The target is the flagellar protein FlgN from Eubacteriales, possibly a single domain of it: MISQQVLSAASAAERQMYLALSEVEDLTQELAQAIDRQDQVSVRLFLSLRQEQINRLTEQKALLQHLCSQLPAESAALLQGILSGTPPSSCPEAEELSRQVERNRILLERVLRADLRSSQRLCGRDSFYGTR

The starting binder is an antibody Fv, with heavy chain HC and light chain LC, each numbered sequentially from its own first residue: VH: EVQLQESGPSLVKPSQTLSLTCSVTGDSVSDKHLSWIRKFPGNKLEYMGYIDFGPPENYHPSLKSRISITRDTSKNQYYLQLNSVTTEDTATYYCARRRIYYWGQGTSVTVSS VL: DIVLTQSPATLSVTPGDSVSLSCRASQSVDAQLHWYQQKSHESPRLLIKYMLILVSGIPSRFSGSGSGTDFTLSINSVETEDFGMYFCQQRNNFPTTFGGGTKLEIK

Modelled complex:
């Protein structure tokens, strides 16, 4: 139903997203520390580096959307389900991809929690915690 | 304070499996990331791979077919297995936390007949 | 893989000299370039992270600079405890890679 070539391309994109998310997590921790010590030069550096990793995530998401758009409707729906963490019934050929997606979902949740704390430090009582 | 201690055999024969243990103490419960790095004779460093909070593991492509990094969370221990070793796997092996801020002391492994 | 080329391979100096160690990347690694020191019979320790940020507890005589592909570790007034190996590391692209090292030795 989904070719091995497509599964391999999706897995590569998910792997790139994992690496970018891991770096966003690290940079968010560095950012928090730089804010606490009032080091504005490092704050600007870490914001810039983090934005570059976020750009990489957006690029990989666009690549995955492109992969889905090139598939027949049934295959595209199956792939979209796998990538969103709600695969339709059993799809054993996509088991590795599904594990990669779940890992990224957990990591994103961690990153967003860390980012909310960092944003609150920058903005105090700012209420924009729903934007990401 | 995080402490990392590698242990395992210092001599392994070619074609056998190298098995090493990294024992971690003083660790933060939120940091599950553990890397293995090796230093060859001649001071060349190679990042072998790492494990984090779950599969899939991330291995150096050149080692992917013969490396396994696992953990036992109840013992706070991490394990390296490297299959089918050759003399080219002779190195000092280190475990380290993600950012590679905290390195173990290293364990020297010689692969020889 | 991103190749990091360190130069010189060996740098012989007298304590009190100021030195610069070079690391060149085969492609841009942004500021994801980190410096380690390894003394004889010790584990590597991180000195400089993200090209220019001095790790807590590292003496202020160490500093980092550079951009994209060309990076420098500087030691102002080398002390006897500074002799050993210095490695650069990039984390911009997987797999993370290390340079071949520069040996800083007493003249």

Every structure and every outcome below is computed, judged from predicted models of the binding interface; nothing here is measured.

## Trial 1: HC R98K, LC D30E, LC R91N

Q: In the parent sequence, HC R98 (CDR-H3) only brushes the target's Q29. LC D30 (CDR-L1) sits near the target's E52, a like charge, and LC R91 (CDR-L3) forms salt bridges with the target's E23 and D26. After R98K, D30E and R91N together, does the binder bind the target more or less avidly?

A: Less avidly, by prediction, so the parent sequence stays. K98 gains an H-bond to Q29 and E30 merely grazes R56, while N91 keeps just an H-bond to E23. A likely reason is that neutral N91 cannot replace arginine's charge pairing with two acids.

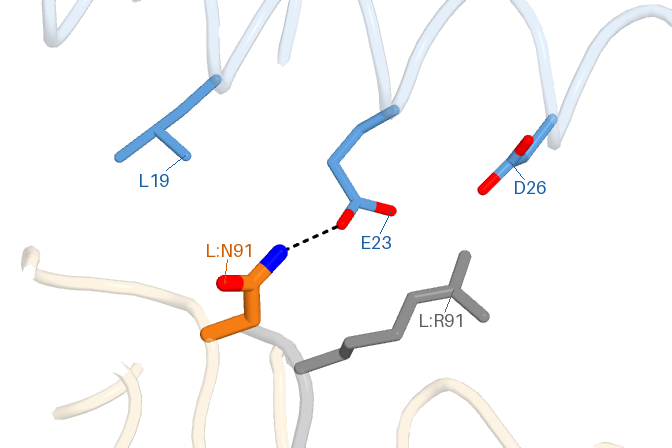
LC R91N beside the target's L19, E23 and D26, with the old side chain gray, the new one orange and the target's residues blue. These views use one predicted model apiece and draw its polar contacts as dashes; the text follows the consensus of the predictions, so the two can differ.

## Trial 2: HC Y59K, HC R98Q

Q: HC Y59 (CDR-H2) lightly touches the target's R15, and HC R98 lightly touches Q29. Should I prioritize Y59K with R98Q when choosing which binders to make?

A: No, deprioritize the pair; predicted binding falls, and the parent sequence is kept. Neither K59 nor Q98 holds a steady contact with the target. K59 also brings positive charge near R15, which may not help, but the original contacts are so light that they explain the drop only in part.

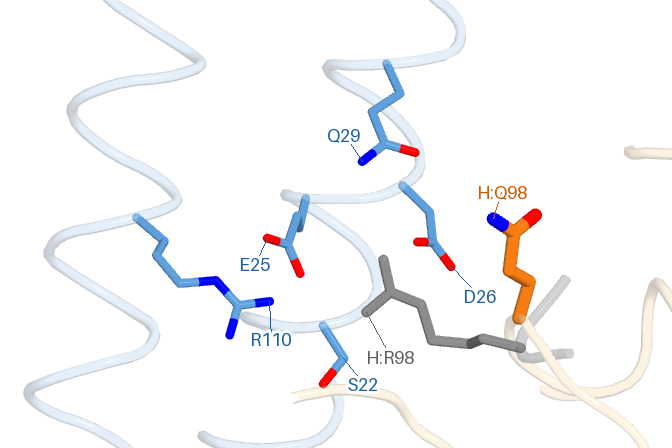
HC R98Q with the target's S22, E25, D26, Q29 and R110.

## Trial 3: HC P56I, HC R99L

Q: HC P56 (CDR-H2) packs against the target's R99, Q100 and R103, and its backbone H-bonds to R103. HC R99 (CDR-H3) packs on the target's D26 and forms a salt bridge with it. What's the binding verdict on P56I plus R99L?

A: Strongly unfavorable: the model predicts much weaker binding, and the parent sequence stands. The new pose is too uncertain for its contacts to be read. Leucine has no charge to offer D26, which probably contributes, but the trial cannot separate the two mutations.

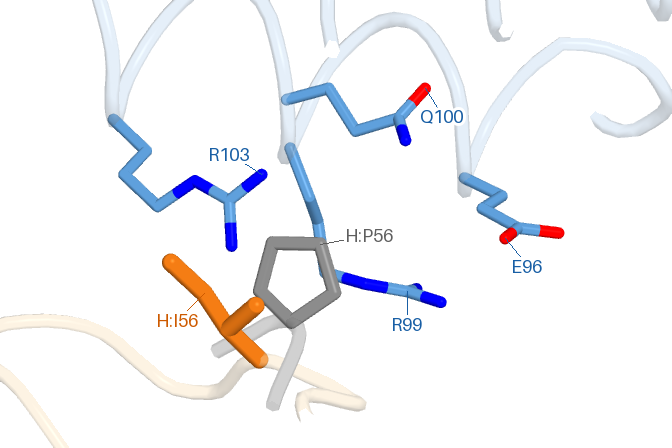
HC P56I with the target's E96, R99, Q100 and R103.

## Trial 4: LC Y50R, LC L52F

Q: LC Y50 (CDR-L2) H-bonds to the target's E23 and packs on L27, E30, F46 and L49. Its neighbor LC L52 just reaches L45. Does Y50R with L52F bring about stronger binding than that of the parent sequence?

A: No, predicted binding weakens, and neither mutation is carried forward. R50 forms salt bridges with E23 and E30 and still packs on L27, and F52 now packs on L45. What goes missing is Y50's contact with F46 and L49. Perhaps the added charge pairs don't repay that lost aromatic packing.

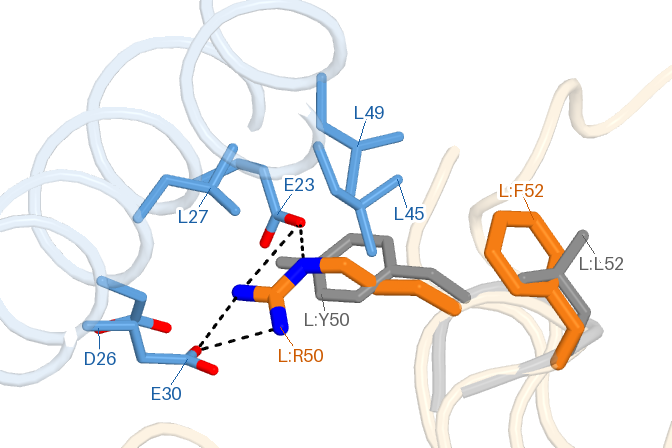
LC Y50R and L52F, the old binder laid onto the new pose, with the target's E23, D26, L27, E30, L45 and L49.

## Trial 5: LC Q32V, LC N92Y

Q: LC Q32 (CDR-L1) packs on the target's E23 and H-bonds to it. LC N92 (CDR-L3) reaches R56 through a backbone H-bond. Would the Q32V, N92Y variant outcompete the parent sequence for the target?

A: Yes, plausibly it would, on predicted binding. V32 gives up the H-bond but still packs on E23. Y92 keeps the backbone H-bond and adds packing on R56, and the unchanged LC N93 gains an H-bond to Q16. Tyrosine's larger aromatic face likely helps at R56, though the two mutations are not tested apart. Both carry forward into the new parent sequence.

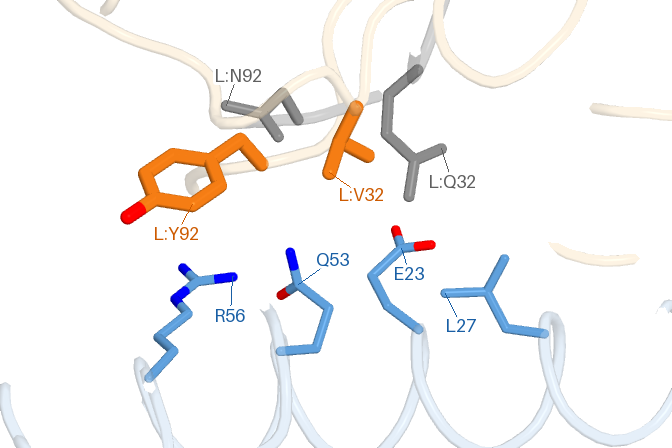
LC N92Y and Q32V with the target's E23, L27, Q53 and R56.

## Trial 6: HC F53R, LC V32A

Q: HC F53 (CDR-H2) packs on the target's R103, I106, L107 and R110. LC V32 packs on E23. After F53R and V32A, does the binder bind the target more or less avidly?

A: Less avidly, the prediction says, so the parent sequence remains. R53 packs only on R110, a like charge, and A32 makes no steady contact. Replacing a greasy ring with a positive charge among arginines is a plausible cause, with the smaller alanine possibly adding to it.

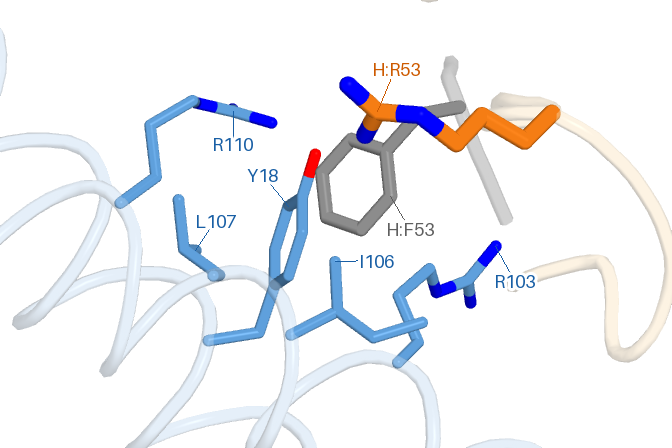
HC F53R with the target's Y18, R103, I106, L107 and R110.

## Trial 7: LC D30T, LC Y50I, LC Y92N

Q: LC D30 lightly touches the target's E52 and Q53. LC Y50 H-bonds to E23 and packs on E23, L27 and L49, while LC Y92 packs on R56 and H-bonds to it through its backbone. Should I prioritize D30T, Y50I and Y92N together?

A: No, deprioritize them; predicted binding falls sharply, and the parent sequence is unchanged. T30 touches the same residues as before. I50 packs only on L27, and N92 keeps only its backbone H-bond. The likely cost is the loss of two aromatic side chains, but their shares cannot be divided.

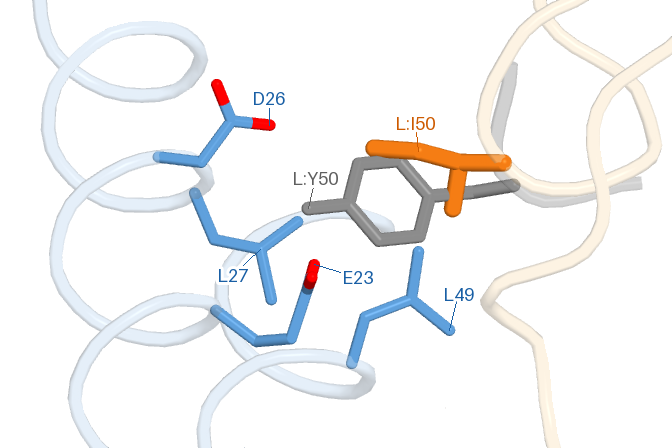
LC Y50I with the target's E23, D26, L27 and L49.

## Trial 8: HC P56S, HC E57K

Q: HC P56 packs on the target's R99, Q100 and R103. Next to it, HC E57 has no steady contact. What's the binding verdict on P56S with E57K?

A: Unfavorable: weaker binding is predicted, and the parent sequence holds. S56 packs on R103 alone, and K57 still touches nothing steadily. Serine is smaller and more polar than proline, which probably explains the thinner packing.

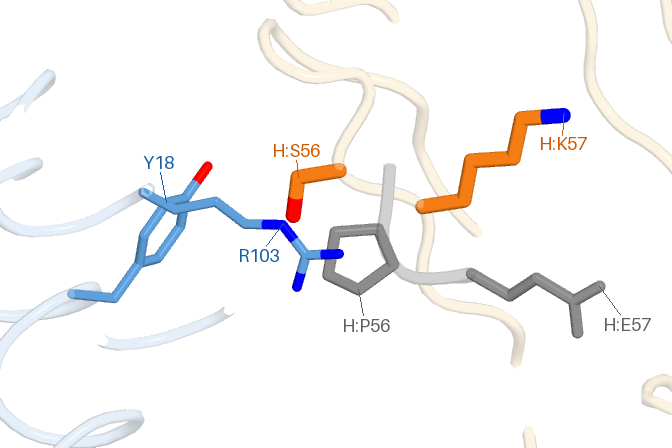
HC P56S and E57K, the old binder laid onto the new pose, with the target's Y18 and R103.

## Trial 9: HC D52W, LC D30N, LC A31F

Q: HC D52 (CDR-H2) H-bonds to the target's Y18. LC D30 skims E52 and Q53, and LC A31 (CDR-L1) skims L49. Does the D52W, D30N, A31F combination bring about stronger binding than that of the parent sequence?

A: No, binding is predicted to weaken, and the parent sequence stays. Yet W52 packs on Y18, L21, S22, E25 and L107 and H-bonds to E25; N30 H-bonds to E52, and F31 packs on L45. Meanwhile HC P56 loses its packing on R99, Q100 and R103. Bulky W52 may disturb that neighboring contact, but the contacts alone don't settle the matter.

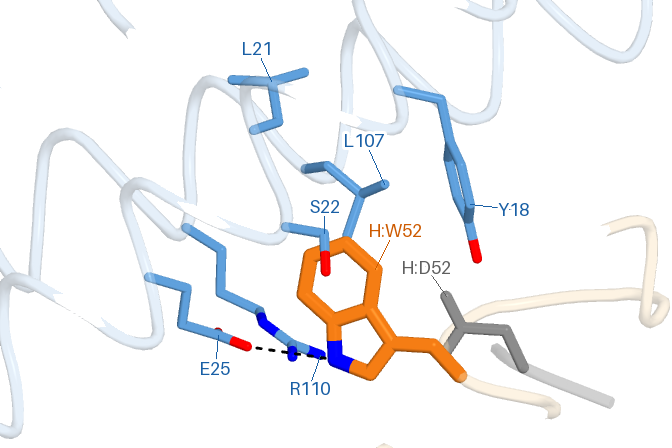
HC D52W with the target's Y18, L21, S22, E25, L107 and R110.

## Trial 10: HC P55V, HC Y101R

Q: HC P55 (CDR-H2) packs on the target's R99, and HC Y101 (CDR-H3) lightly touches E30. Would the P55V, Y101R variant outcompete the parent sequence for the target?

A: Plausibly not; it is predicted to lose, and the parent sequence continues. V55 packs on R103 instead of R99. R101 finds no steady contact, despite a charge that could in principle suit E30. These small shifts don't clearly explain the result.

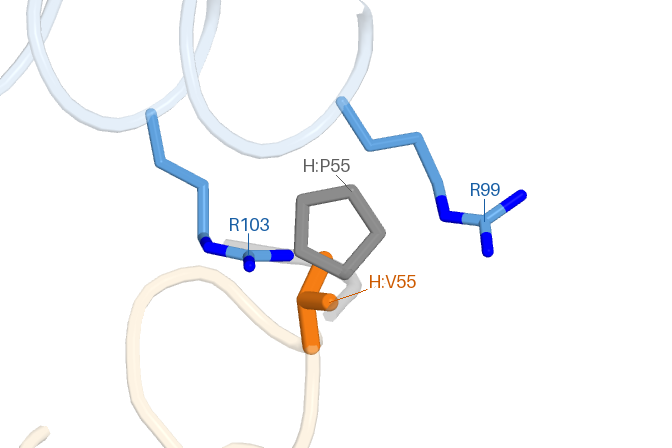
HC P55V with the target's R99 and R103.

## Trial 11: HC F53Y, LC V32W

Q: HC F53 packs on the target's R103, I106, L107 and R110, and LC V32 packs on E23. After F53Y and V32W, does the binder bind the target more or less avidly?

A: Less avidly, according to the model, so both mutations are dropped. Y53 packs on Y18 and H-bonds to R110, and W32 spreads over E23, L27, L49 and Q53. However, Y53 no longer packs on I106 or L107, and HC P56 loses all its packing. The more polar tyrosine may suit this greasy spot less well.

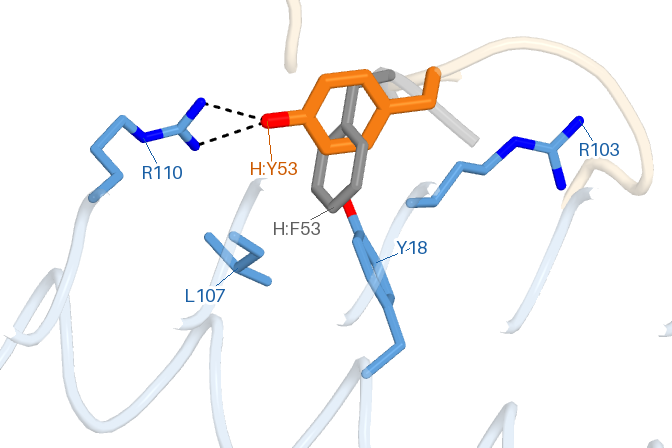
HC F53Y, the old binder laid onto the new pose, with the target's Y18, R103, L107 and R110.

## Trial 12: HC D52N, LC D30P, LC I53T

Q: HC D52 H-bonds to the target's Y18, LC D30 skims E52 and Q53, and LC I53 (CDR-L2) packs on L45 and F46. Should I prioritize D52N, D30P and I53T when choosing which binders to make?

A: No, deprioritize them; predicted binding falls a long way, and the parent sequence is retained. N52 packs on Y18 without the H-bond, P30 skims L49, and T53 only grazes E30, R37 and F46. Threonine is smaller and less greasy than isoleucine, a likely part of the loss.

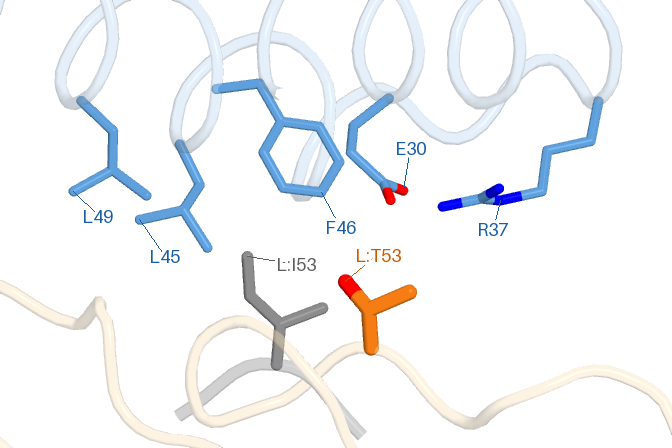
LC I53T with the target's E30, R37, L45, F46 and L49.

## Trial 13: HC P55G, LC F94E

Q: HC P55 packs on the target's R99, and LC F94 (CDR-L3) lightly touches L19. What's the binding verdict on P55G with F94E?

A: Indifferent: no real change is predicted, and the parent sequence is kept. G55 just grazes R103, while E94 packs on L19 and forms a salt bridge with R15. HC P56 loses its packing on R99 and Q100. The new opposite-charge pair may offset the thinner packing.

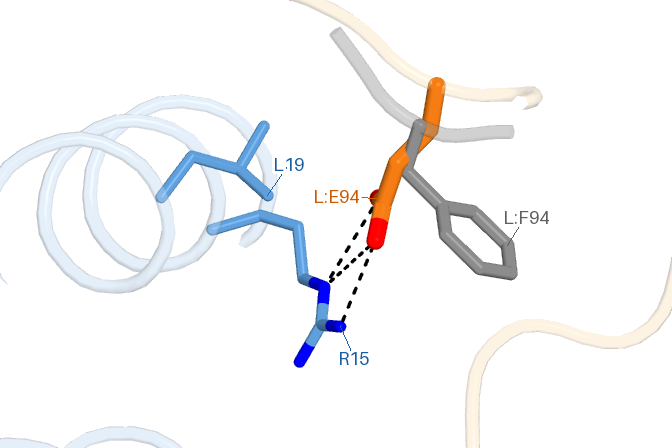
LC F94E with the target's R15 and L19.

## Trial 14: HC F53Y, LC Y50R

Q: HC F53 packs on the target's R103, I106, L107 and R110. LC Y50 H-bonds to E23 and packs on E23, L27 and L49. Does F53Y with Y50R bring about stronger binding than that of the parent sequence?

A: No, predicted binding weakens greatly, and the parent sequence stands. Y53 packs only on I106 and R110. R50 forms salt bridges with E23 and D26 but packs only on L27. As before, the added charge probably fails to make up for lost packing.

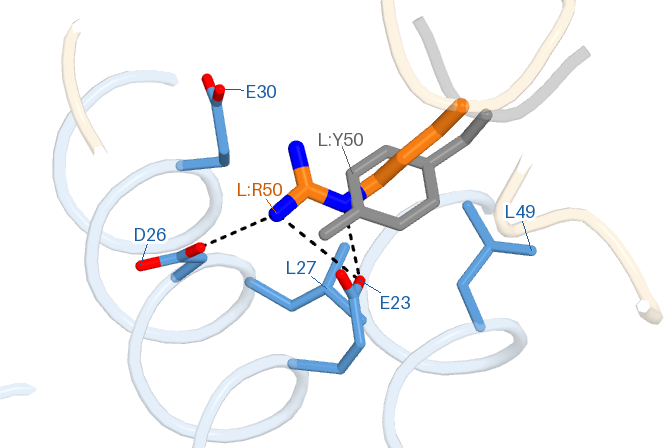
LC Y50R with the target's E23, D26, L27, E30 and L49.

## Trial 15: HC P56F, LC A31S, LC I53Y

Q: HC P56 packs on the target's R99, Q100 and R103, LC A31 skims L49, and LC I53 packs on L45 and F46. Would the P56F, A31S, I53Y variant outcompete the parent sequence for the target?

A: Yes, plausibly it would, on predicted binding, and all three mutations carry forward. F56 packs on R99, E102 and R103. S31 H-bonds to E52 through both backbone and side chain. Y53 keeps its packing on L45 and F46 and adds an H-bond to R37. Larger aromatic surfaces and new polar contacts likely help, but no single mutation can claim the gain.

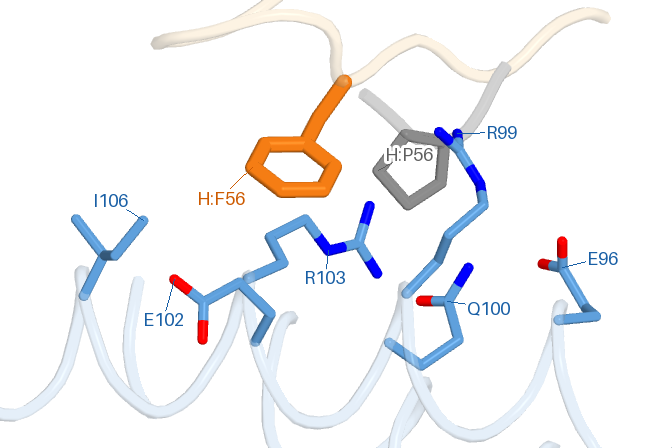
HC P56F with the target's E96, R99, Q100, E102, R103 and I106.

## The overall best

The variant from trial 15 is the overall best, with predicted binding far stronger than the starting design's: VH: EVQLQESGPSLVKPSQTLSLTCSVTGDSVSDKHLSWIRKFPGNKLEYMGYIDFGPFENYHPSLKSRISITRDTSKNQYYLQLNSVTTEDTATYYCARRRIYYWGQGTSVTVSS VL: DIVLTQSPATLSVTPGDSVSLSCRASQSVDSVLHWYQQKSHESPRLLIKYMLYLVSGIPSRFSGSGSGTDFTLSINSVETEDFGMYFCQQRYNFPTTFGGGTKLEIK

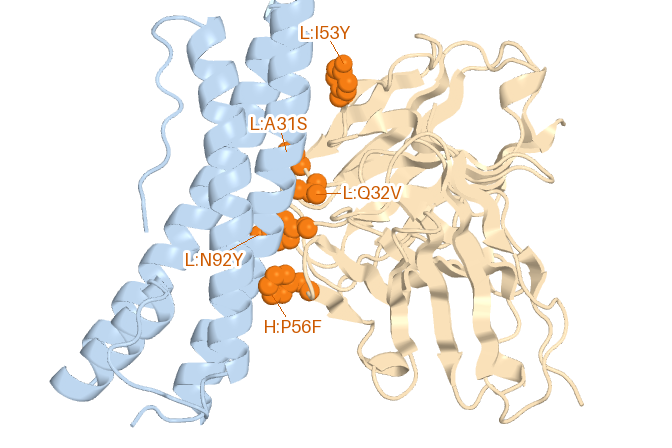
The whole final complex, target pale blue and binder pale orange, with side chains that differ from the start as orange spheres.

## What this target wants from a binder

Q: Which positions carry the interface, and what does each need?

A: The predictions favor aromatic packing backed by well-placed charge. On the heavy chain, F53 suits the patch around I106 and L107; arginine and tyrosine there appear only in weaker variants. Position 56 seems to like a broad, greasy side chain against R99 and R103: phenylalanine arrives with a gain, serine with a loss. Isoleucine's poor result is clouded by R99L.

On the light chain, keep Y50, since arginine and isoleucine both come with losses. Y53 suits L45, F46 and R37, whereas threonine looks too slight. Y92 suits R56, and V32 is the best choice seen beside E23. Positive charge belongs opposite the target's acids E23, E25 and D26, where HC R98, HC R99 and LC R91 sit in the final model. HC D52 is worth keeping for Y18.

Avoid trading aromatic packing for charge, placing positive charge among the target's arginines, or counting new contacts without checking what neighbors lose. HC P55 and LC F94 look more tolerant. Most mutations were tried in combination, so these preferences remain provisional.